Mutations in a nanobody against a Christiangramia glutamine amidotransferase type-2 domain-containing protein

The starting design was a 113-residue nanobody that sat against helices and loops of this target, mainly through CDR1 and CDR2. The structures and outcomes described here are unverified predictions, computed rather than measured.

Target sequence: MTEKRQPMMKDAVNAQKEFPHYVDCTSKRSFIGDINEHALFADGFDSAIVGYDASSYCVVYNYDKCLKVLMERDDMSYPEAHEFMEFNVVGAYVGDFTPIFVHTL

Starting nanobody: QVQLQESGGGLVQPGGSLRLSCAASGTGSRIYPMGWYRQAPGKERELVASINVYSLANYAESVEGRFTISRDNVKNTLYLQMNSLKPEDTAMYYCRDLVRDSWGQGTQVTVSS

Predicted complex (target, then binder):
């Protein structure tokens, strides 16, 4: 992980257009970690990160992408992946920065 | 199926330190929620420390403040740093994959003067 510049609170659209190399060098995990030093990440699910919650700064994941990670990477069946998510990930409340897992429509 | 290999046990004086390692390998070698257990002679296996999907730890009361569980997801290796060791910490130490219910072979820790 490269040393990241200090977070800058700018208009997101304008910031992206003004700093294209920043987008190329930064993963979603790295960006969120810079703006919230207490961010909690579910190990192995970076590809399922959507972003972060604007109010709590908790990491937000796409639940269905998390299932796909378990099924494709780890060879789990759908019921096994669902059980893993429910008991080890979603059901593992870890305080104020517990990540949020969303279904997208 | 995951295969777990513990190492780092040995003989140490009271007050000493040891660092246990548990390397995960084989099919599905990704480190999941994991735990360290120990079993002293004549006793049941007991949970010592666990680490969840968020890399947050939980400890048995008897070791809290002295032991630290950690994980290296790049090396797929679980660690147990044991400080301020006491004779009552003498046991065979096992790592366990809490999801797949797989155990390592164990590593002996002996604390005696």
């Amino acid at each position: 992980m490269t040393e990241k510049r200090q977070p800058m609170m700018k208009d997101a659209v304008n910031a992206q257009k003004e700093f294209p190399h920043y987008v190329d060098c930064t993963s979603k995990r790295s960006f969120i970690g810079d703006i919230n030093e207490h961010a909690l990440f579910a190990d192995g699910f970076d590809s399922a990160i959507v972003g972060y919650d604007a109010s709590s700064y908790c990491v937000v994941y796409n639940y269905d992408k998390c299932l796909k990670v378990l099924m494709e990477r780890d060879d789990m069946s759908y019921p096994e992946a669902h059980e893993f998510m429910e008991f080890n990930v979603v059901g593992a409340y870890v305080g104020d920065f517990t990540p949020i897992f969303v279904h997208t429509l | 199926q995951v295969q777990l290999q513990e190492s780092g046990g040995g003989l140490v004086q009271p007050g000493g330190s040891l660092r246990l390692s548990c390397a995960a390998s084989g099919t599905g070698s990704r480190i999941y929620p994991m735990g360290w257990y120990r079993q002293a002679p004549g006793k049941e296996r007991e949970l010592v420390a666990s680490i969840n999907v968020y890399s947050l730890a939980n400890y048995a009361e008897s070791v809290e403040g002295r032991f630290t569980i950690s994980r290296d997801n790049v090396k797929n290796t679980l660690y147990l740093q044991m400080n301020s060791l006491k004779p009552e910490d003498t046991a065979m130490y096992y790592c366990r994959d809490l999801v797949r219910d797989s155990w390592g072979q164990g590593t002996q820790v002996t604390v005696s003067s």

Residues are numbered sequentially along each chain, without an antibody numbering scheme. In the nanobody's CDR1, Arg30 lay against target Arg73, Tyr32 reached target Asp74, Met76 and Phe84, and Pro33 rested on target Phe84 and Asn88. In CDR2, Val53, Tyr54 and Leu56 covered a largely hydrophobic surface that included target Leu40, Phe41, Ala42, Val89, Val94 and Pro99. Target Asp43 made polar contacts with the nanobody's Val53 backbone, Ser55, and framework residues Arg71 and Asn73. From CDR3, Val99 touched target Phe84.

Owing to lysine in place of Arg30 and alanine in place of Tyr54, the first candidate's complex was predicted to weaken greatly. It had no reliable placement on the target. Lysine kept the positive charge beside target Arg73, whereas alanine removed a ring that had lain against target Phe41, Ala42, Val89, Val94 and Pro99. The lost ring was the likelier cause, though the mutations were not separated.

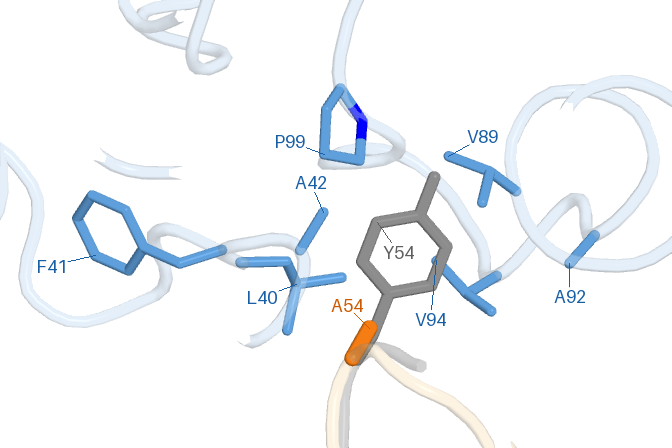
Alanine in place of Tyr54, overlaid on the earlier pose near target Phe41, Val89 and Pro99, with the old side chain gray, the new one orange and target residues blue. Only one of the repeated predictions is pictured each time, with dashes for its possible hydrogen bonds; the text counts only contacts that most of the models share.

With phenylalanine in place of Tyr32, lysine in place of Tyr54 and valine in place of Leu56, predicted binding deteriorated sharply. No dependable pose emerged. Phenylalanine lacked the hydroxyl that had bonded to target Asp74, lysine brought a charge to a hydrophobic surface, and valine had less reach toward target Leu40 and Val94. Any of these could have contributed.

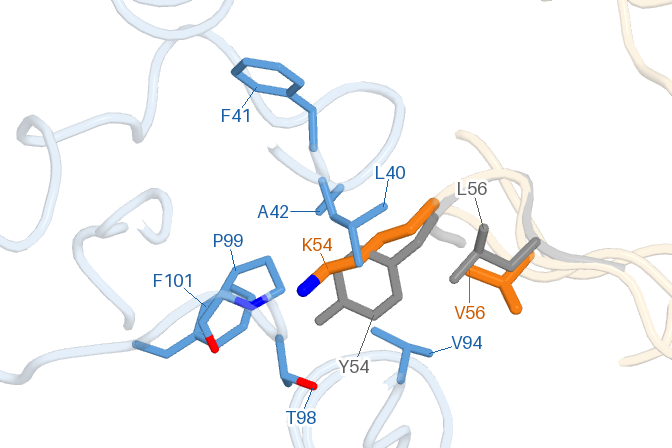
Lysine in place of Tyr54 and valine in place of Leu56, overlaid on the earlier pose near target Leu40, Phe41 and Val94.

As a result of arginine in place of Tyr54, computed affinity fell steeply. This mutation alone left the docking uncertain. Arginine is long and can donate hydrogen bonds, but its charged tip was probably a poor substitute for an aromatic ring among target Phe41, Val94 and Pro99.

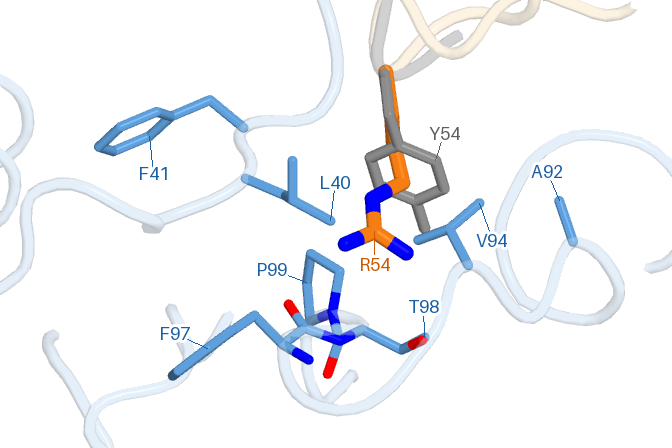
Arginine in place of Tyr54, overlaid on the earlier pose near target Phe41, Val94 and Pro99.

When the nanobody took on lysine in place of Tyr32, its predicted engagement was impaired. Tyrosine had hydrogen-bonded to target Asp74 and pressed against Asp74, Met76 and Phe84, while lysine kept only Phe84 and formed no salt bridge. Nanobody Arg100 gained a hydrogen bond to the target's Asp74 backbone, but Tyr54 lost its packing with target Val89. A ring apparently suited this site better than a flexible, charged chain.

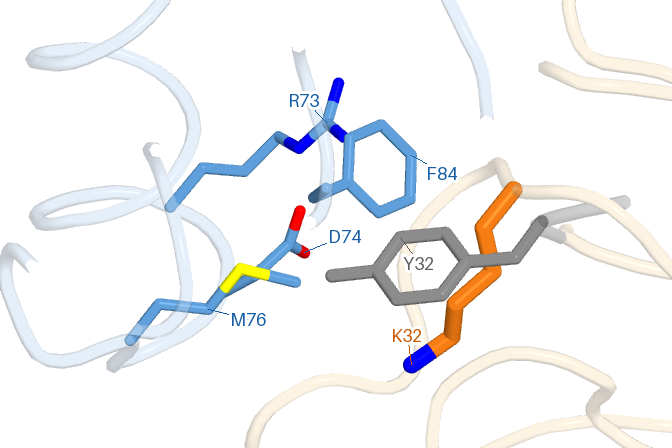
Lysine in place of Tyr32, with target Asp74, Met76 and Phe84.

The candidate with lysine in place of both Tyr32 and Pro33, and asparagine in place of Tyr54, was predicted to lose much of its affinity. It could not be placed with confidence. Both aromatic side chains were gone, along with the proline that had rested on target Phe84 and Asn88, so no single cause could be assigned.

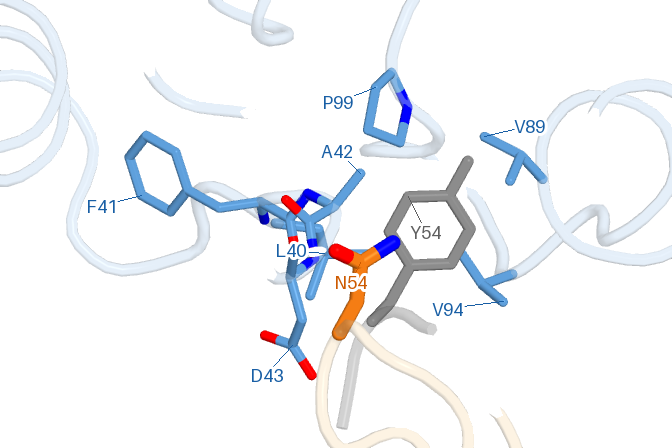
Asparagine in place of Tyr54, overlaid on the earlier pose near target Phe41, Ala42 and Val89.

Threonine in place of Tyr54, isoleucine in place of Leu56 and leucine in place of Val99 made the modelled complex far weaker. Its geometry was unresolved. The mutations at 56 and 99 preserved hydrophobic character, so suspicion fell mainly on threonine, which seemed too short to span the tyrosine's surface or copy its hydrogen bond to the target's Val89 backbone.

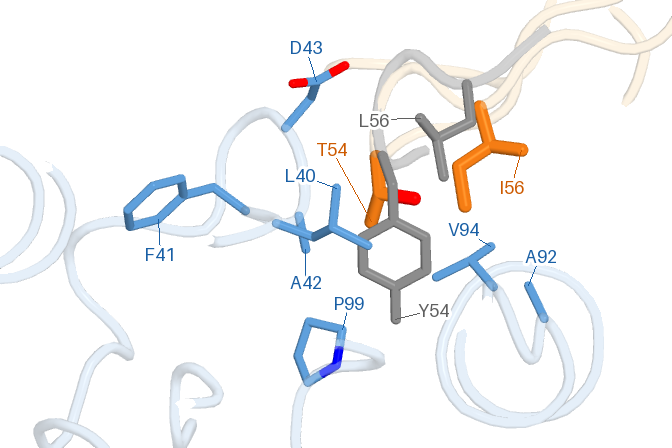
Threonine in place of Tyr54 and isoleucine in place of Leu56, overlaid on the earlier pose near target Leu40, Phe41 and Val94.

With lysine in place of Asn52 in CDR2, predicted binding deteriorated severely. No trustworthy pose remained, although asparagine had only grazed target Asp43 and Val94. Such light contacts did not explain the loss. Asparagine side chains often brace a loop's backbone, and this one may have helped present nanobody residues 53 and 54.

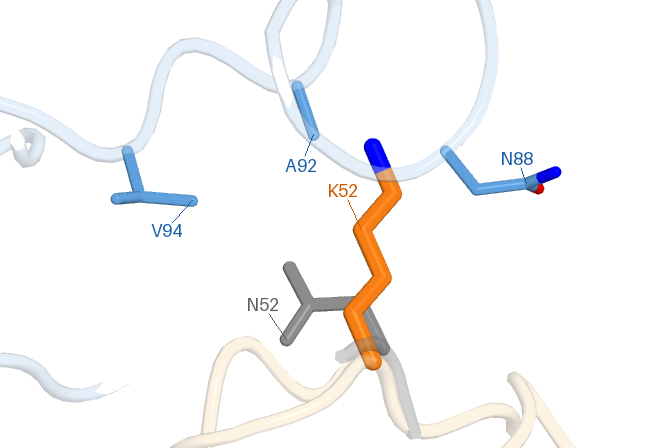
Lysine in place of Asn52, overlaid on the earlier pose near target Asn88, Ala92 and Val94.

As a result of arginine in place of Asn52, lysine in place of Tyr54 and proline in place of Val99, expected affinity dropped greatly. The placement was again uncertain. Positive charges at 52 and 54 had each fared badly alone, and proline might also have reshaped CDR3 where it met target Phe84.

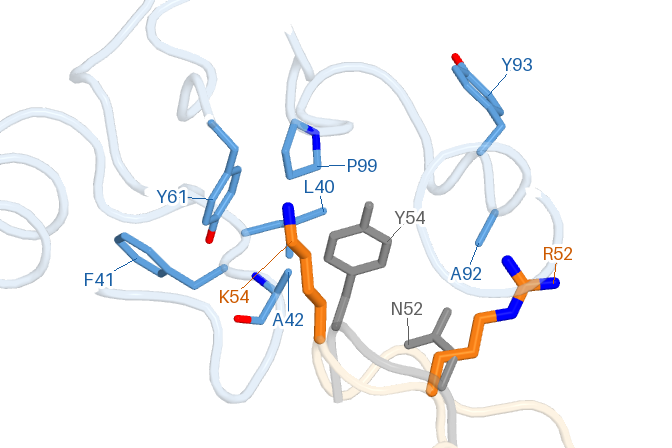
Lysine in place of Tyr54 and arginine in place of Asn52, overlaid on the earlier pose near target Phe41, Ala92 and Tyr93.

When the nanobody took on glutamine in place of Tyr54, its modelled engagement was badly impaired. It found no reliable pose. Glutamine is neutral, so unwanted charge could not be the whole problem at this position. The common loss appeared to be the broad ring and the hydroxyl it held near the target's Val89 backbone.

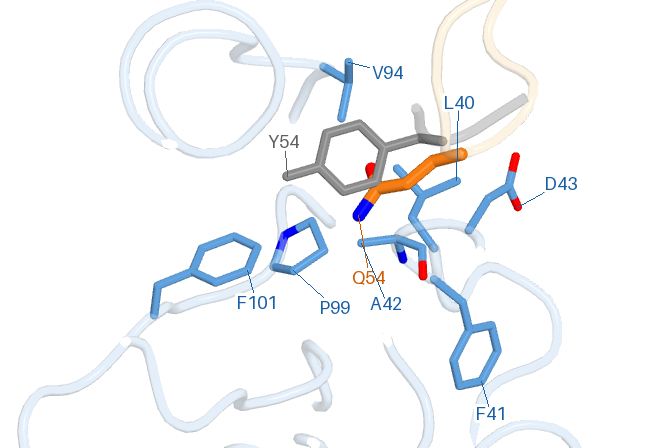
Glutamine in place of Tyr54, overlaid on the earlier pose near target Phe41, Val94 and Pro99.

The candidate with phenylalanine in place of Tyr32 and isoleucine in place of Val53 was predicted to gain affinity, and became the best design so far. Phenylalanine gave up the hydrogen bond to target Asp74 but kept the ring's packing and added target Leu70. Isoleucine preserved the backbone hydrogen bond with target Asp43 and the contact with Val89, while trading Ala42 for Phe45 and Phe84. Fuller hydrophobic packing plausibly outweighed the lost hydrogen bonds, which included that from nanobody Asn73 to target Asp43. Neither mutation was tested alone.

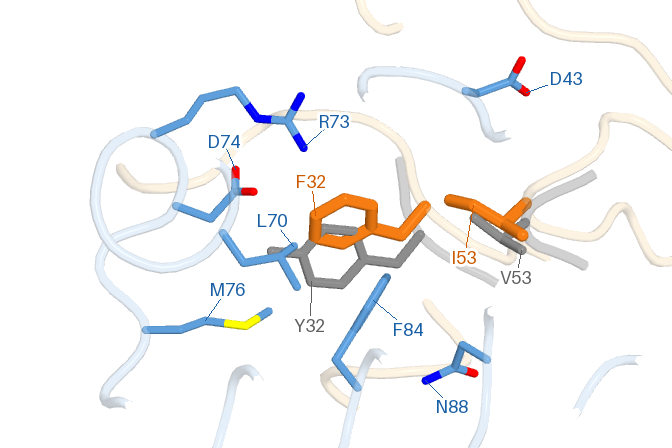
Isoleucine in place of Val53 and phenylalanine in place of Tyr32, with target Asp43, Leu70, Asp74 and Phe84.

With leucine in place of Asn58 in CDR2, the complex was predicted to stay about as strong as before. Neither side chain made lasting contact with the target, so the added hydrophobic surface presumably had nothing to meet. The mutation was not kept.

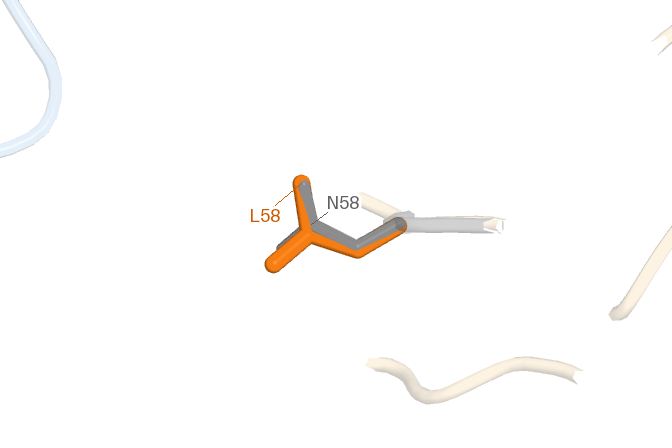
Leucine in place of Asn58, with no target residue close enough to draw.

With aspartate in place of Pro33, predicted binding deteriorated relative to the best design so far. Proline had rested on target Phe84 and Asn88, whereas aspartate made no lasting contact. Nanobody Ile53 lost target Phe45, and Tyr54 lost its hydrogen bond to the target's Val89 backbone. New contacts from Tyr54 to target Leu40 and from Val99 to target Asn88 did not compensate. Proline's compact, rigid ring may have helped seat the neighboring residues.

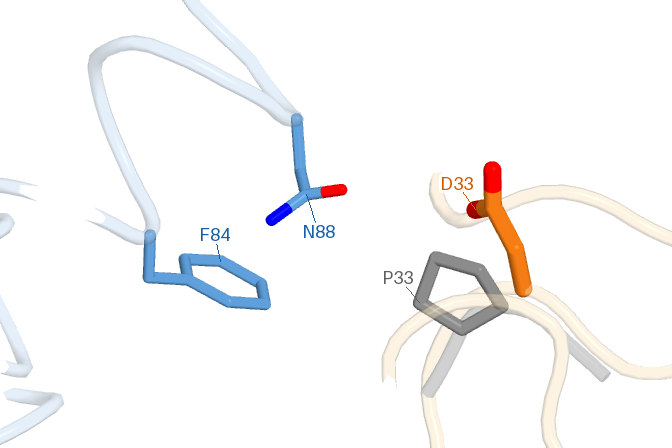
Aspartate in place of Pro33, with target Phe84 and Asn88.

As a result of asparagine in place of Gly28, alanine in place of Ser29 and tyrosine in place of Phe32, computed affinity increased. All three CDR1 mutations were carried forward alongside Ile53. The restored tyrosine regained its hydrogen bond to target Asp74 and let go of Leu70. Asn28 only brushed target Asp74, and Ala29, like the serine, had no steady partner. Nanobody Arg30 also gained a salt bridge to target Asp74, and Tyr54 reached target Phe101. Better pairing around Asp74 may have helped, but the credit could not be divided.

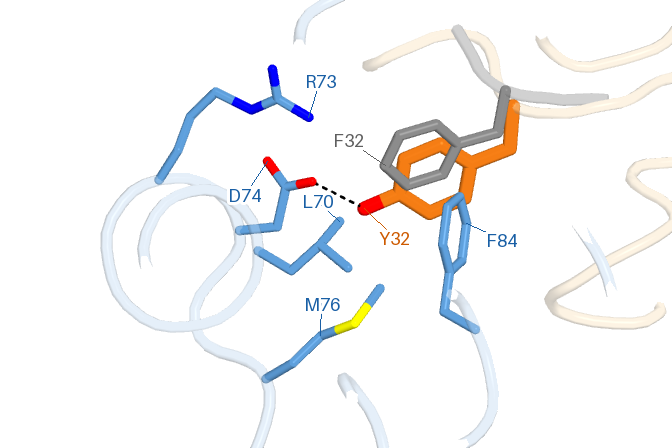
Tyrosine in place of Phe32, with target Leu70, Asp74, Met76 and Phe84.

When the nanobody took on serine in place of Asn28 and glycine in place of Asn52, its predicted engagement was greatly impaired. Serine lost a faint contact with target Asp74, while glycine still grazed target Asp43 but no longer Val94. These small differences did not account for the result. Poor outcomes with both larger and smaller residues at 52 were consistent with a loop-shaping role for asparagine.

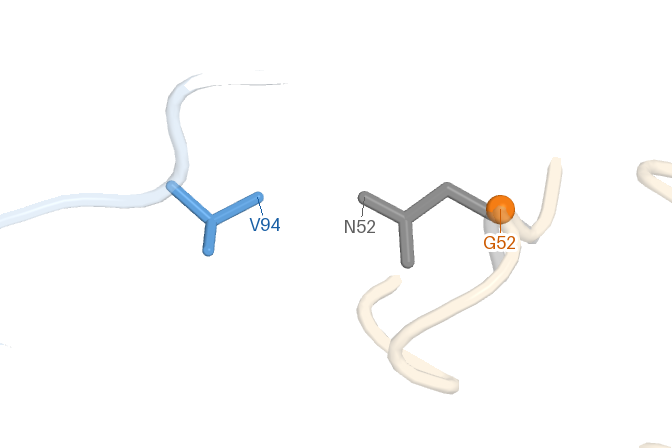
Glycine in place of Asn52, with target Val94.

The candidate with serine in place of Arg30, asparagine in place of Pro33 and leucine in place of Asn58 was expected to lose a great deal of affinity. Serine removed the like charge beside target Arg73 but reduced the salt bridge with Asp74 to a hydrogen bond. Asn33 hydrogen-bonded to target Asn88, which proline had been touching only lightly, and Leu58 stayed clear. Nanobody Tyr32 exchanged target Met76 for Phe45, and Asn28 settled against target Asp74. The new hydrogen bonds apparently could not replace the arginine, the proline or both.

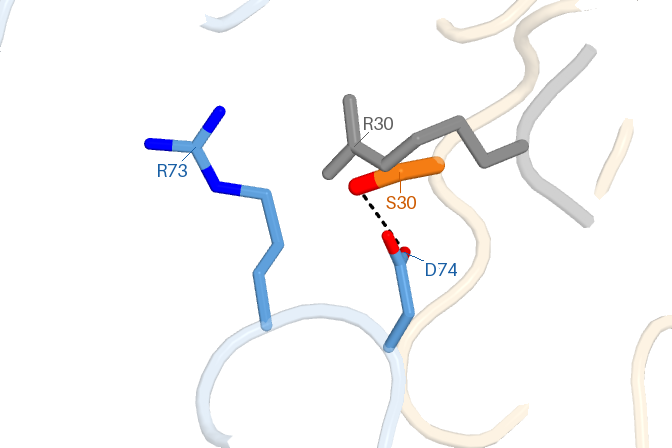
Serine in place of Arg30, with target Arg73 and Asp74.

Owing to glutamate in place of Arg30 and threonine in place of Ser55, the modelled complex weakened greatly. Glutamate might have complemented target Arg73, but it only lay against that residue, and the salt bridge to neighboring Asp74 was lost. Threonine merely skimmed target Asp43, to which serine had hydrogen-bonded. Nanobody Asn28 gained packing with target Asp74, yet either lost polar contact could have outweighed it.

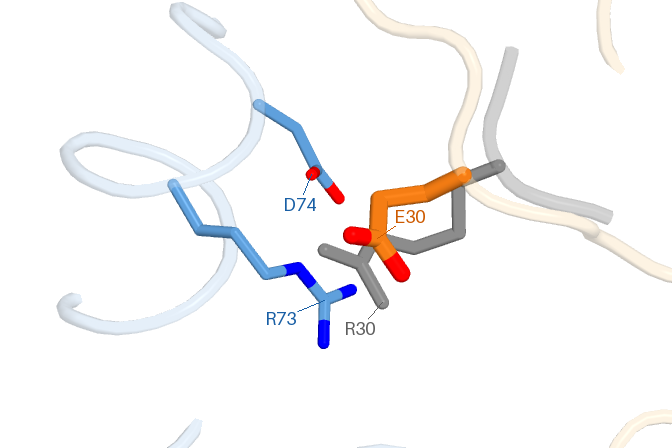
Glutamate in place of Arg30, with target Arg73 and Asp74.

With leucine in place of Ile31 in CDR1, predicted binding improved, and the mutation was kept. Neither residue touched the target steadily, so contacts did not explain the gain. Moving the side chain's branch point away from the backbone may have let the loop settle more comfortably between Arg30 and Tyr32.

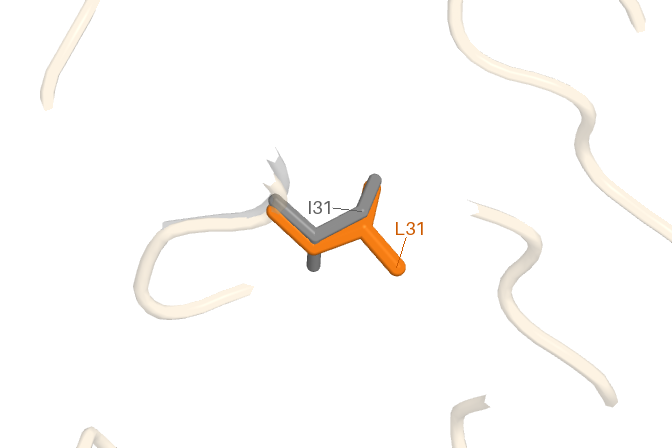
Leucine in place of Ile31, with no target residue close enough to draw.

As a result of arginine in place of Tyr32, isoleucine in place of Pro33 and serine in place of Asn52, predicted affinity decreased sharply. No credible pose was found. The mutations removed the ring that had met target Asp74, Met76 and Phe84, the proline beside target Asn88, and the asparagine that grazed target Val94. Each position had already proved sensitive to a single substitution.

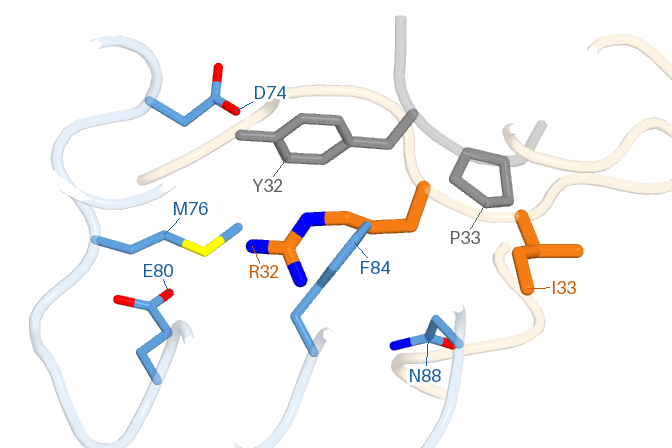
Arginine in place of Tyr32 and isoleucine in place of Pro33, overlaid on the earlier pose near target Asp74, Met76, Phe84 and Asn88.

The best design overall differed from the start by Asn28, Ala29, Leu31 and Ile53. It was predicted to bind far better than the starting nanobody, with a confidently modelled interface.

Final nanobody: QVQLQESGGGLVQPGGSLRLSCAASGTNARLYPMGWYRQAPGKERELVASINIYSLANYAESVEGRFTISRDNVKNTLYLQMNSLKPEDTAMYYCRDLVRDSWGQGTQVTVSS

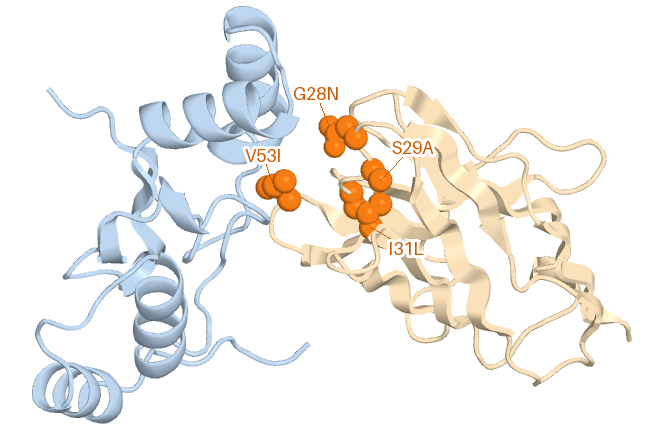
The final complex, with the target pale blue, the nanobody pale orange and the side chains that differ from the start as orange spheres.

The predictions favored an interface built on two aromatic nanobody residues. Tyr54 covered target Phe41, Ala42, Val89, Val94, Pro99 and Phe101 and hydrogen-bonded to the Val89 backbone, and every candidate that replaced it fared far worse, though no other aromatic was tried. Position 32 called for a ring against target Met76 and Phe84, with tyrosine adding a hydrogen bond to Asp74. Hydrophobic side chains completed the surface: Ile53 against target Phe45, Phe84 and Val89, with its backbone bonded to Asp43; Leu56 against target Leu40 and Val94; and Val99 against target Phe84.

They also favored keeping nanobody Pro33 and Asn52 and using leucine at 31, possibly for loop shape. Arg30 appeared worth retaining despite the nearby target Arg73, although it was never changed alone and its salt bridge was absent from the final model. The changes to avoid were small, polar or charged residues at 54, positive charge at 32 or 52, and aspartate at 33.